# Fitting a minibinder to a hydrophobic patch on COQ10

How do you cover a greasy stretch of protein surface while satisfying the charged and polar groups around it? That is the problem posed by this site on coenzyme Q-binding protein COQ10 from Kluyveromyces. All structures and outcomes here are computed, and none has been checked by experiment.

Target sequence: MLVSSYAIPSRLGTRSLLRRSFFNISSTASANDEQHYILRRKIRGTPQEVYEVVSEVSKYHEFIPYCVESFVNARDEMKRPIEAGLRVGFRQYDEKFICKVECKDISTLVKTVSAESLSHNLFHVLNSKWTIKAHPGRTDYTEVELLLRYQFKSKLYSSVASLFAKSVTELILKAFDRRVYQLKRDNSMSIKNTK

Starting minibinder, 92 residues: MLKLEFTFDGGEPTEGQLELAQAMANFFKVLYEENPDKKIIFKQRFRLDGYVDDYIKIDDKVAIKHLPYDEDDSETIIEILFSVMEAAMELV

Co-folded model of the target and the binder:
Amino acid sequence: MLVSSYAIPSRLGTRSLLRRSFFNISSTASANDEQHYILRRKIRGTPQEVYEVVSEVSKYHEFIPYCVESFVNARDEMKRPIEAGLRVGFRQYDEKFICKVECKDISTLVKTVSAESLSHNLFHVLNSKWTIKAHPGRTDYTEVELLLRYQFKSKLYSSVASLFAKSVTELILKAFDRRVYQLKRDNSMSIKNTK
Amino acid sequence: MLKLEFTFDGGEPTEGQLELAQAMANFFKVLYEENPDKKIIFKQRFRLDGYVDDYIKIDDKVAIKHLPYDEDDSETIIEILFSVMEAAMELV
Repeated sequence: MLVSSYAIPSRLGTRSLLRRSFFNISSTASANDEQHYILRRKIRGTPQEVYEVVSEVSKYHEFIPYCVESFVNARDEMKRPIEAGLRVGFRQYDEKFICKVECKDISTLVKTVSAESLSHNLFHVLNSKWTIKAHPGRTDYTEVELLLRYQFKSKLYSSVASLFAKSVTELILKAFDRRVYQLKRDNSMSIKNTK
Repeated sequence: MLKLEFTFDGGEPTEGQLELAQAMANFFKVLYEENPDKKIIFKQRFRLDGYVDDYIKIDDKVAIKHLPYDEDDSETIIEILFSVMEAAMELV
């Protein structure tokens, strides 16, 4: 049996340097800086099919894990969300996010959906951006990039933020991939049953 | 006194288990710094004795068993992160 144990040394709060007889003073609070995580995946569906799922925030509670409520407060003239909200229920946490949303249908090949959280108790910064691009050479596939930018208020939460962001982003992309597949299947069944 | 122990069992840890272990080490480092009056002990064990039960212990009690191994790891990793953090924060 191989056992490895260690105590985490407390070298923090500072600093540096073995020799110290000079005018160099390093003080400084290491802040929990803004961080980001990028996940790229290929989703089975056209850019339009993926964009319609990603942009319609009001339906997120139907398929996003832990999303217990989702709504759109305002839409532009093209009915694209411009302000939306989510309620996340997980363990004893019950948090509501209100976000500014920007949906850009740049071309048939490229679309983006951005969200900026306007109010939240846990974060200084929480932003997301989807980039949705047609797959080169395959019209039934879409390349997506999800960029998550975040800065927790808490240093404790910041200490695990990268794994949390990775895990959440992976979970979200799986949910969207499944949703696109489900809607394509449902549309196929609806067409067969029409009339 | 607050003792926290990770154990990985059953051979070579997965990439996800290593990432979880690193995240928990980061968390307990901050917890230790913020609570200097507490005895906080973080242990990580790697066992080859053929048991499949992995666990996280807090204050000599088993907090979590059956760490994730497969494609659905993200949801379980999130639950483990919050279970450990909440249990540890209640003790300080």

At the start, the binder's first helix lays Leu20, Ala23, Phe27, Val30 and Leu31 along a target helix bearing Leu156, Val160 and Leu163. Its second helix adds Ile78, Leu81, Phe82 and Met85, extending the cover to the target's Phe90, Tyr93 and Phe164. Binder Glu19 and Glu86 form salt bridges with target Lys166 and Arg91, respectively.

## A25G

The A25G swap in the first helix leaves predicted binding about the same. Ala25 only grazes target Tyr6, and glycine makes no lasting contact, so there is probably little to lose. The starting design stays.

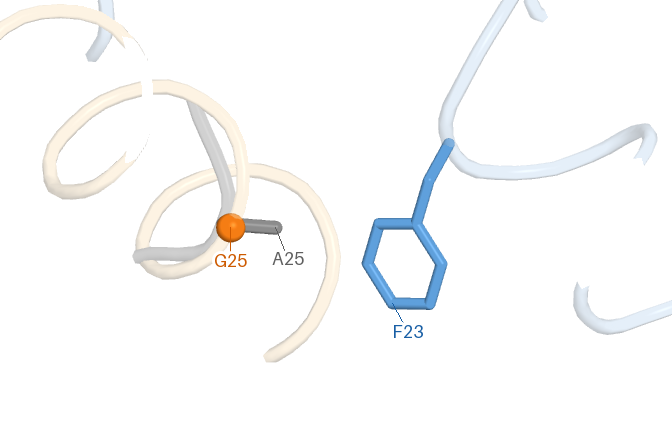
A25G near target Phe23, with the old side chain in gray, the new one in orange and target residues in blue. Throughout, dashed lines are the polar contacts of just the one model drawn; a bond that most other predictions lack is treated as absent in the text.

## A23Q+A25F

With A23Q+A25F, the modelled interaction gets much weaker. Binder Ala23 sits against target Val160 and Leu163, whereas glutamine keeps only Leu163, adding a hydrogen bond to its backbone. Binder Phe25 reaches target Ile8, but the pose shifts and binder Phe27 leaves target Leu156. Crowding at position 23 is plausible, though either swap could be responsible.

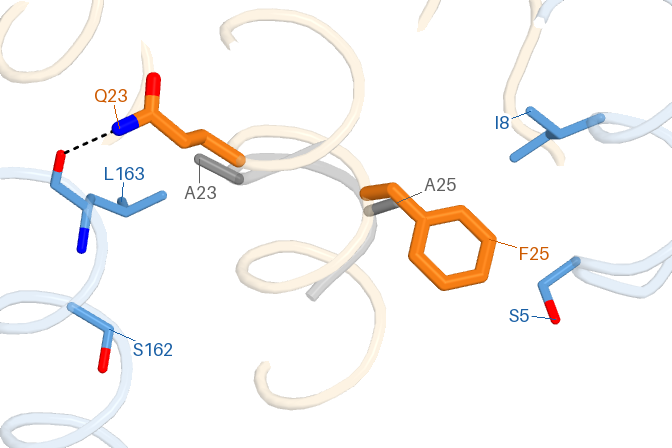
A23Q+A25F with target Ser5, Ile8, Ser162 and Leu163.

## F82M

The predicted effect of F82M, in the second helix, is neutral. Methionine retains the ring's contacts with target Phe90, Tyr93 and Phe164 and loses Arg91. A flexible hydrophobic side chain apparently serves this aromatic cluster about as well.

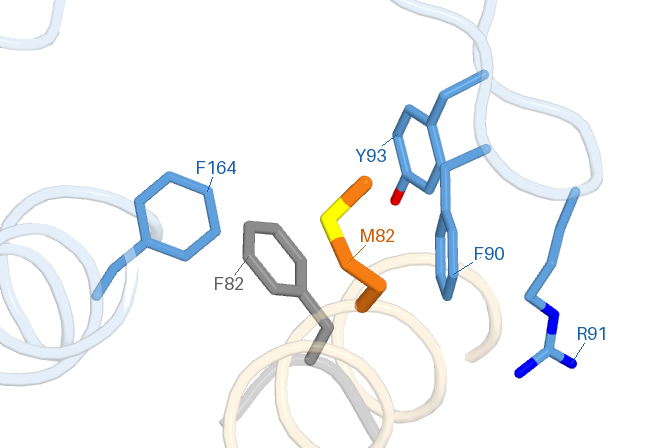
F82M with target Phe90, Arg91, Tyr93 and Phe164.

## Y32N

Y32N makes no real difference to predicted binding. Neither residue at this first-helix position holds on to the target. As the pose shifts, binder Glu33 gains a salt bridge to target Lys155 and binder Phe27 loses its backbone hydrogen bond to target Ser159, perhaps an even trade.

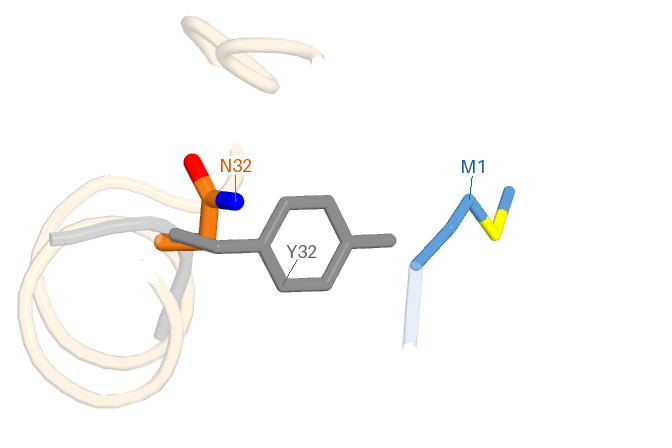
Y32N with target Met1.

## K29M+S74I

The K29M+S74I design is expected to be a much weaker binder. Lys29, in the first helix, has no stable target partner, while Ser74, in the second, rests on target Ser167 and hydrogen-bonds to Glu170. Isoleucine lacks the hydroxyl for that bond, making it a suspect. However, this design cannot be placed reliably on the target, so the cause remains open.

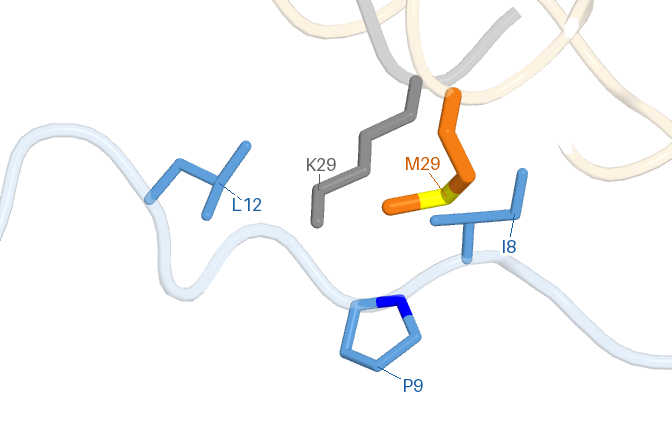
K29M overlaid on the earlier pose, with target Ile8, Pro9 and Leu12.

## A23K+E75Q

A23K+E75Q gives a far poorer predicted binder. Like glutamine before it, Lys23 hydrogen-bonds to the backbone of target Leu163 and loses Val160. In the second helix, Glu75's hydrogen bond to target Tyr66 gives way to Gln75 lying against target Leu171, and the binder adopts a different pose. Both long replacements for Ala23 point to limited room there, although neither is tested alone.

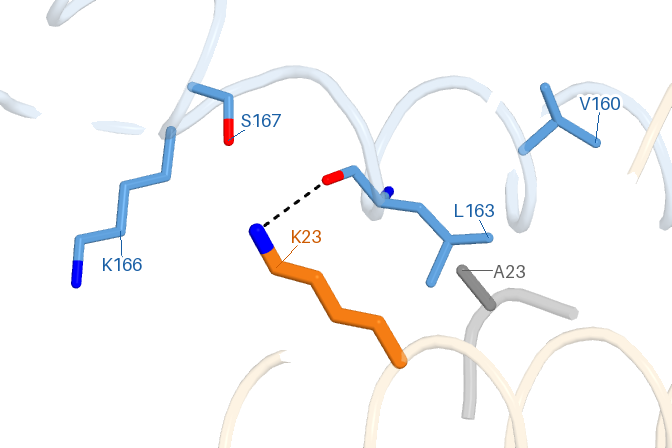
A23K with target Val160, Leu163, Lys166 and Ser167.

## E34W

With E34W, the modelled interaction gets stronger. The local contacts do not explain why: Glu34, in the first helix, skims target Lys155 and Leu156, and tryptophan merely brushes Lys155. The pose shifts and binder Glu33 pairs with target Lys155, but that bridge also appears with Y32N, without benefit. This becomes the best design so far.

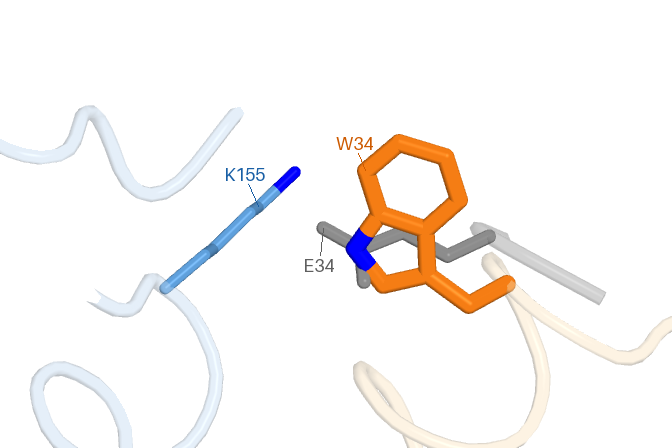
E34W with target Lys155.

## W34E+I64K

The predicted effect of W34E+I64K is positive. The first swap restores Glu34 and its glancing contact with target Lys155 and Leu156. Position 64, in the fourth strand, has no sustained target contact as either isoleucine or lysine.

The gains lie elsewhere: binder Phe8 and Pro13 settle against target Tyr6, and binder Gln22 meets target Phe23. Lys64 presumably acts indirectly, through how the binder sits. This is now the best design so far, carrying Lys64 forward without the tryptophan.

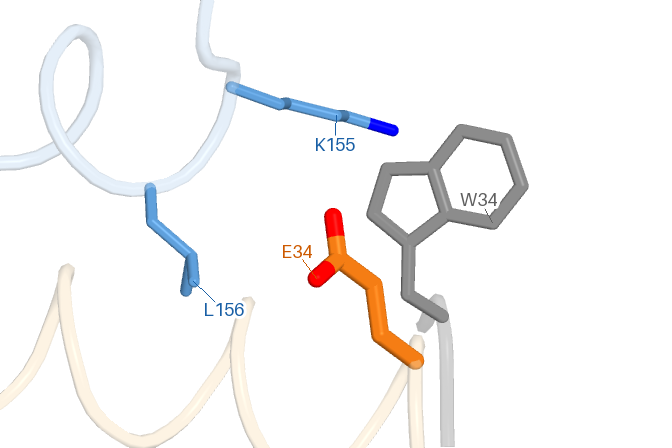
W34E with target Lys155 and Leu156.

## L2I

Predicted binding holds steady with L2I. Leu2, in the binder's first strand, touches target Ser10 and hydrogen-bonds to it through the backbone. Isoleucine does neither, suggesting that this terminal contact is dispensable.

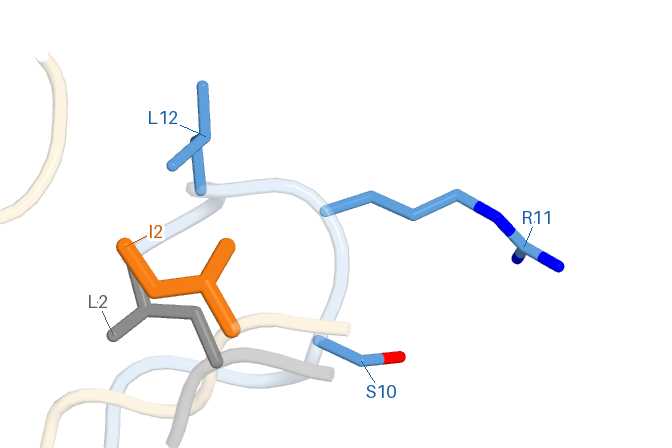
L2I with target Ser10, Arg11 and Leu12.

## S83N

S83N is expected to bind about as well as the best design so far. Ser83, in the second helix, scarcely reaches target Arg91, while the longer asparagine hydrogen-bonds to it. Such a bond may do little more than replace bonds to water.

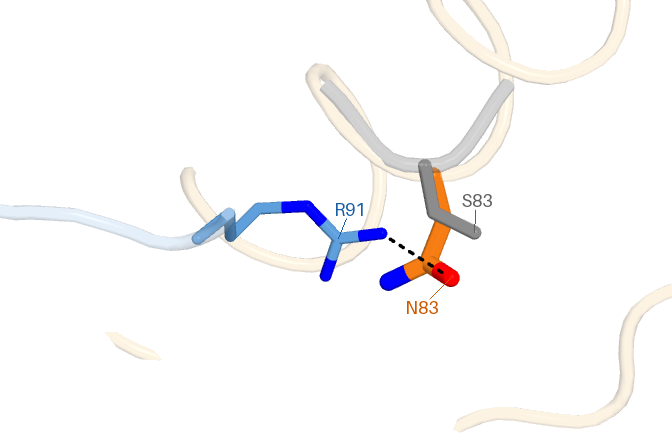
S83N with target Arg91.

## T7I

T7I leaves the modelled interaction about as strong. In the first strand, Thr7 hydrogen-bonds to target Ser5, whereas isoleucine only grazes Ser4 and Ser5. Both are beta-branched residues suited to strands, which may matter more here than the hydroxyl.

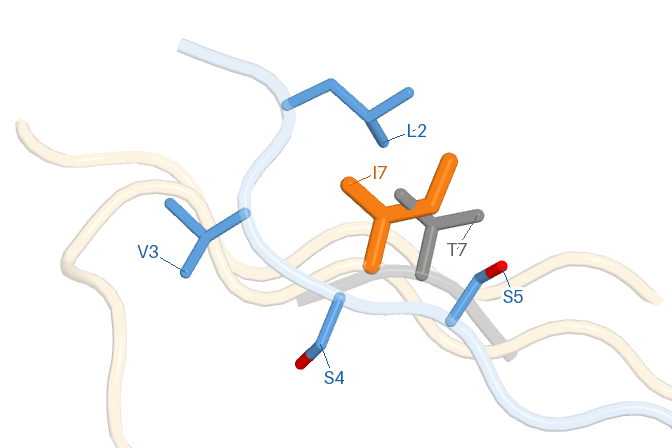
T7I with target Leu2, Val3, Ser4 and Ser5.

## F8W+S83L

For F8W+S83L, the predicted effect is strongly negative. Binder Phe8 pairs backbone to backbone with target Ser4 and leans on Tyr6, and tryptophan loses both contacts. Binder Pro13 also leaves Tyr6. Leu83, like serine, hardly engages target Arg91. The bulkier ring disturbing the strand pairing seems the likelier cause, but the swaps are not separated.

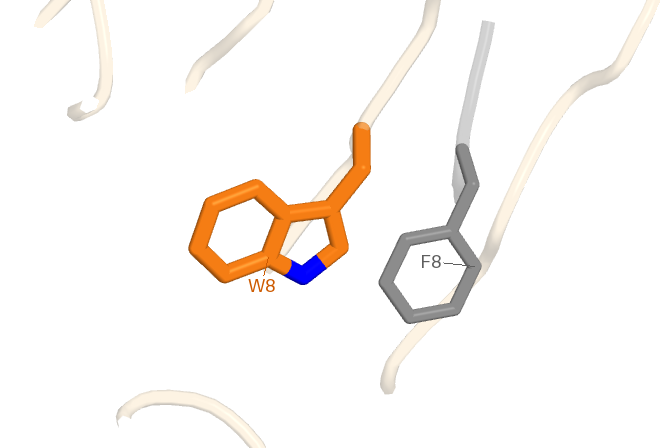
F8W, with no target residue close enough to be drawn.

## L2M

L2M is neither a better nor a poorer predicted binder. Methionine gives up leucine's contacts with target Ser10, while elsewhere binder Lys29 meets target Thr28. As with isoleucine, the tip of the strand looks tolerant.

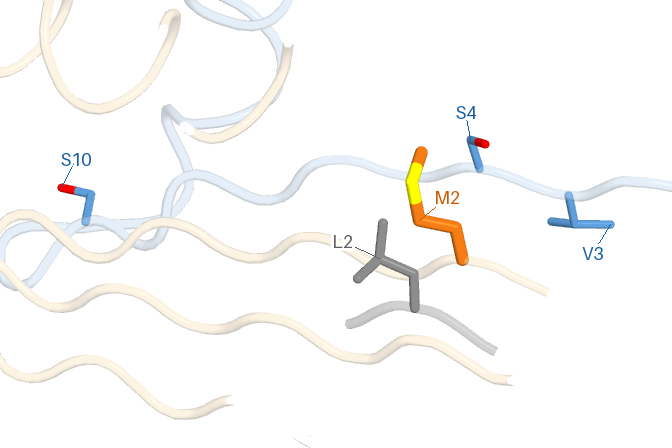
L2M with target Val3, Ser4 and Ser10.

## F8Y+E19L

The modelled interaction gets weaker with F8Y+E19L. Tyrosine loses Phe8's hold on target Ser4 and Tyr6. Leucine cannot make Glu19's salt bridge and only skims target Leu163 and Lys166. Binder Ala21 and Gln22 also come away from target Phe23. Either swap could contribute, though the lost strand contacts echo the design with Trp8.

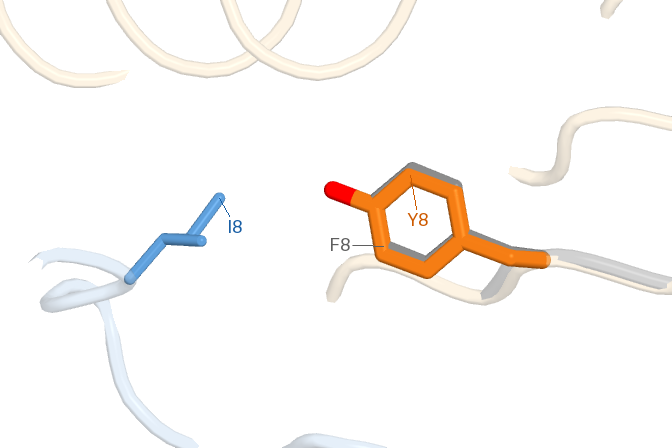
F8Y with target Ile8.

## L20F+E86D

Together, L20F+E86D have a neutral predicted effect. Phe20 covers target Leu163 as leucine does. Asp86 preserves Glu86's salt bridge to target Arg91 and hydrogen-bonds to neighboring Gln92 and Tyr93. Each swap conserves its position's chemistry, which probably explains the tolerance.

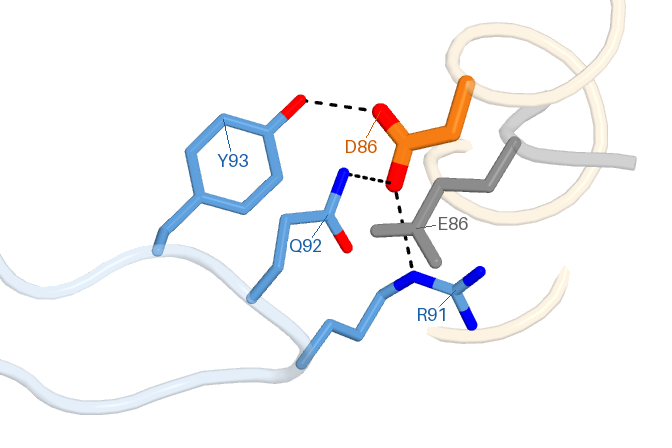
E86D with target Arg91, Gln92 and Tyr93.

## Q22V+L81Q

Q22V+L81Q is expected to be a far weaker binder. Valine loses Gln22's contact with target Phe23. Leu81, in the second helix, nestles among target Val160, Leu163 and Phe164, but glutamine retains only Leu163. Burying a polar amide among nonpolar groups is usually costly, so L81Q is a likely cause, although Q22V may share the blame.

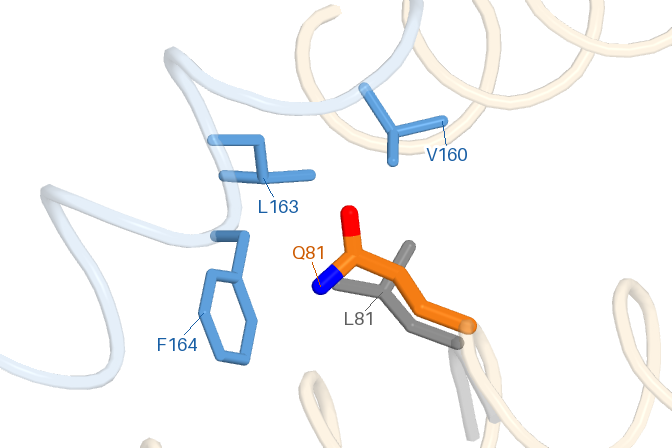
L81Q with target Val160, Leu163 and Phe164.

## What this target wants from a binder

The overall best design comes from W34E+I64K: MLKLEFTFDGGEPTEGQLELAQAMANFFKVLYEENPDKKIIFKQRFRLDGYVDDYIKIDDKVAKKHLPYDEDDSETIIEILFSVMEAAMELV

It differs from the start only by I64K, yet is a far better predicted binder. Lys64 itself stays off the target, so direct contacts do not account for its effect.

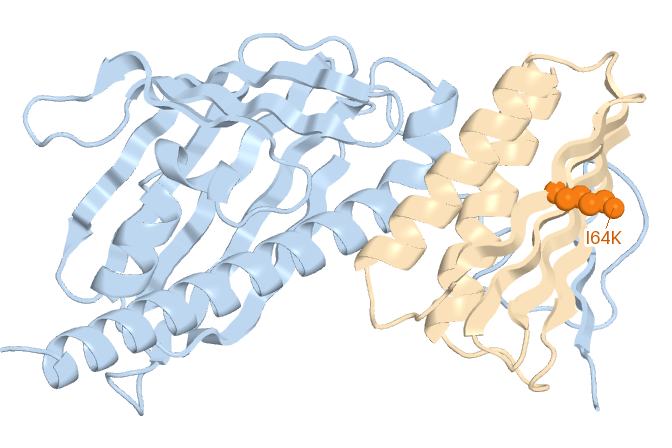
The final complex, with the target in pale blue, the binder in pale orange and the I64K side chain as orange spheres.

The predictions favor a hydrophobic face across both binder helices. Leu20, Ala23, Phe27, Val30, Leu81 and Met85 cover the target helix from Leu156 to Phe164, while binder Ile78 and Phe82 reach target Phe90. Methionine at binder position 82 and phenylalanine at 20 appear acceptable. Paired swaps suggest keeping position 23 small and 81 nonpolar.

They also favor pairing the binder's first strand with the target's N-terminal strand: binder Leu4, Phe6 and Phe8 bond through the backbone to target Ile8, Tyr6 and Ser4. Around the hydrophobic patch, the favored design places acids at 19 and 86 opposite target Lys166 and Arg91, Ser74 by target Glu170, and Gln22 against target Phe23. Binder positions 2, 7 and 32 tolerate the swaps tried, and an added hydrogen bond at 83 brings no predicted gain.

The swaps to avoid, all inferred from paired changes, are long side chains at binder position 23, larger aromatics at 8, a polar residue at 81, and hydrophobic replacements for Glu19 or Ser74.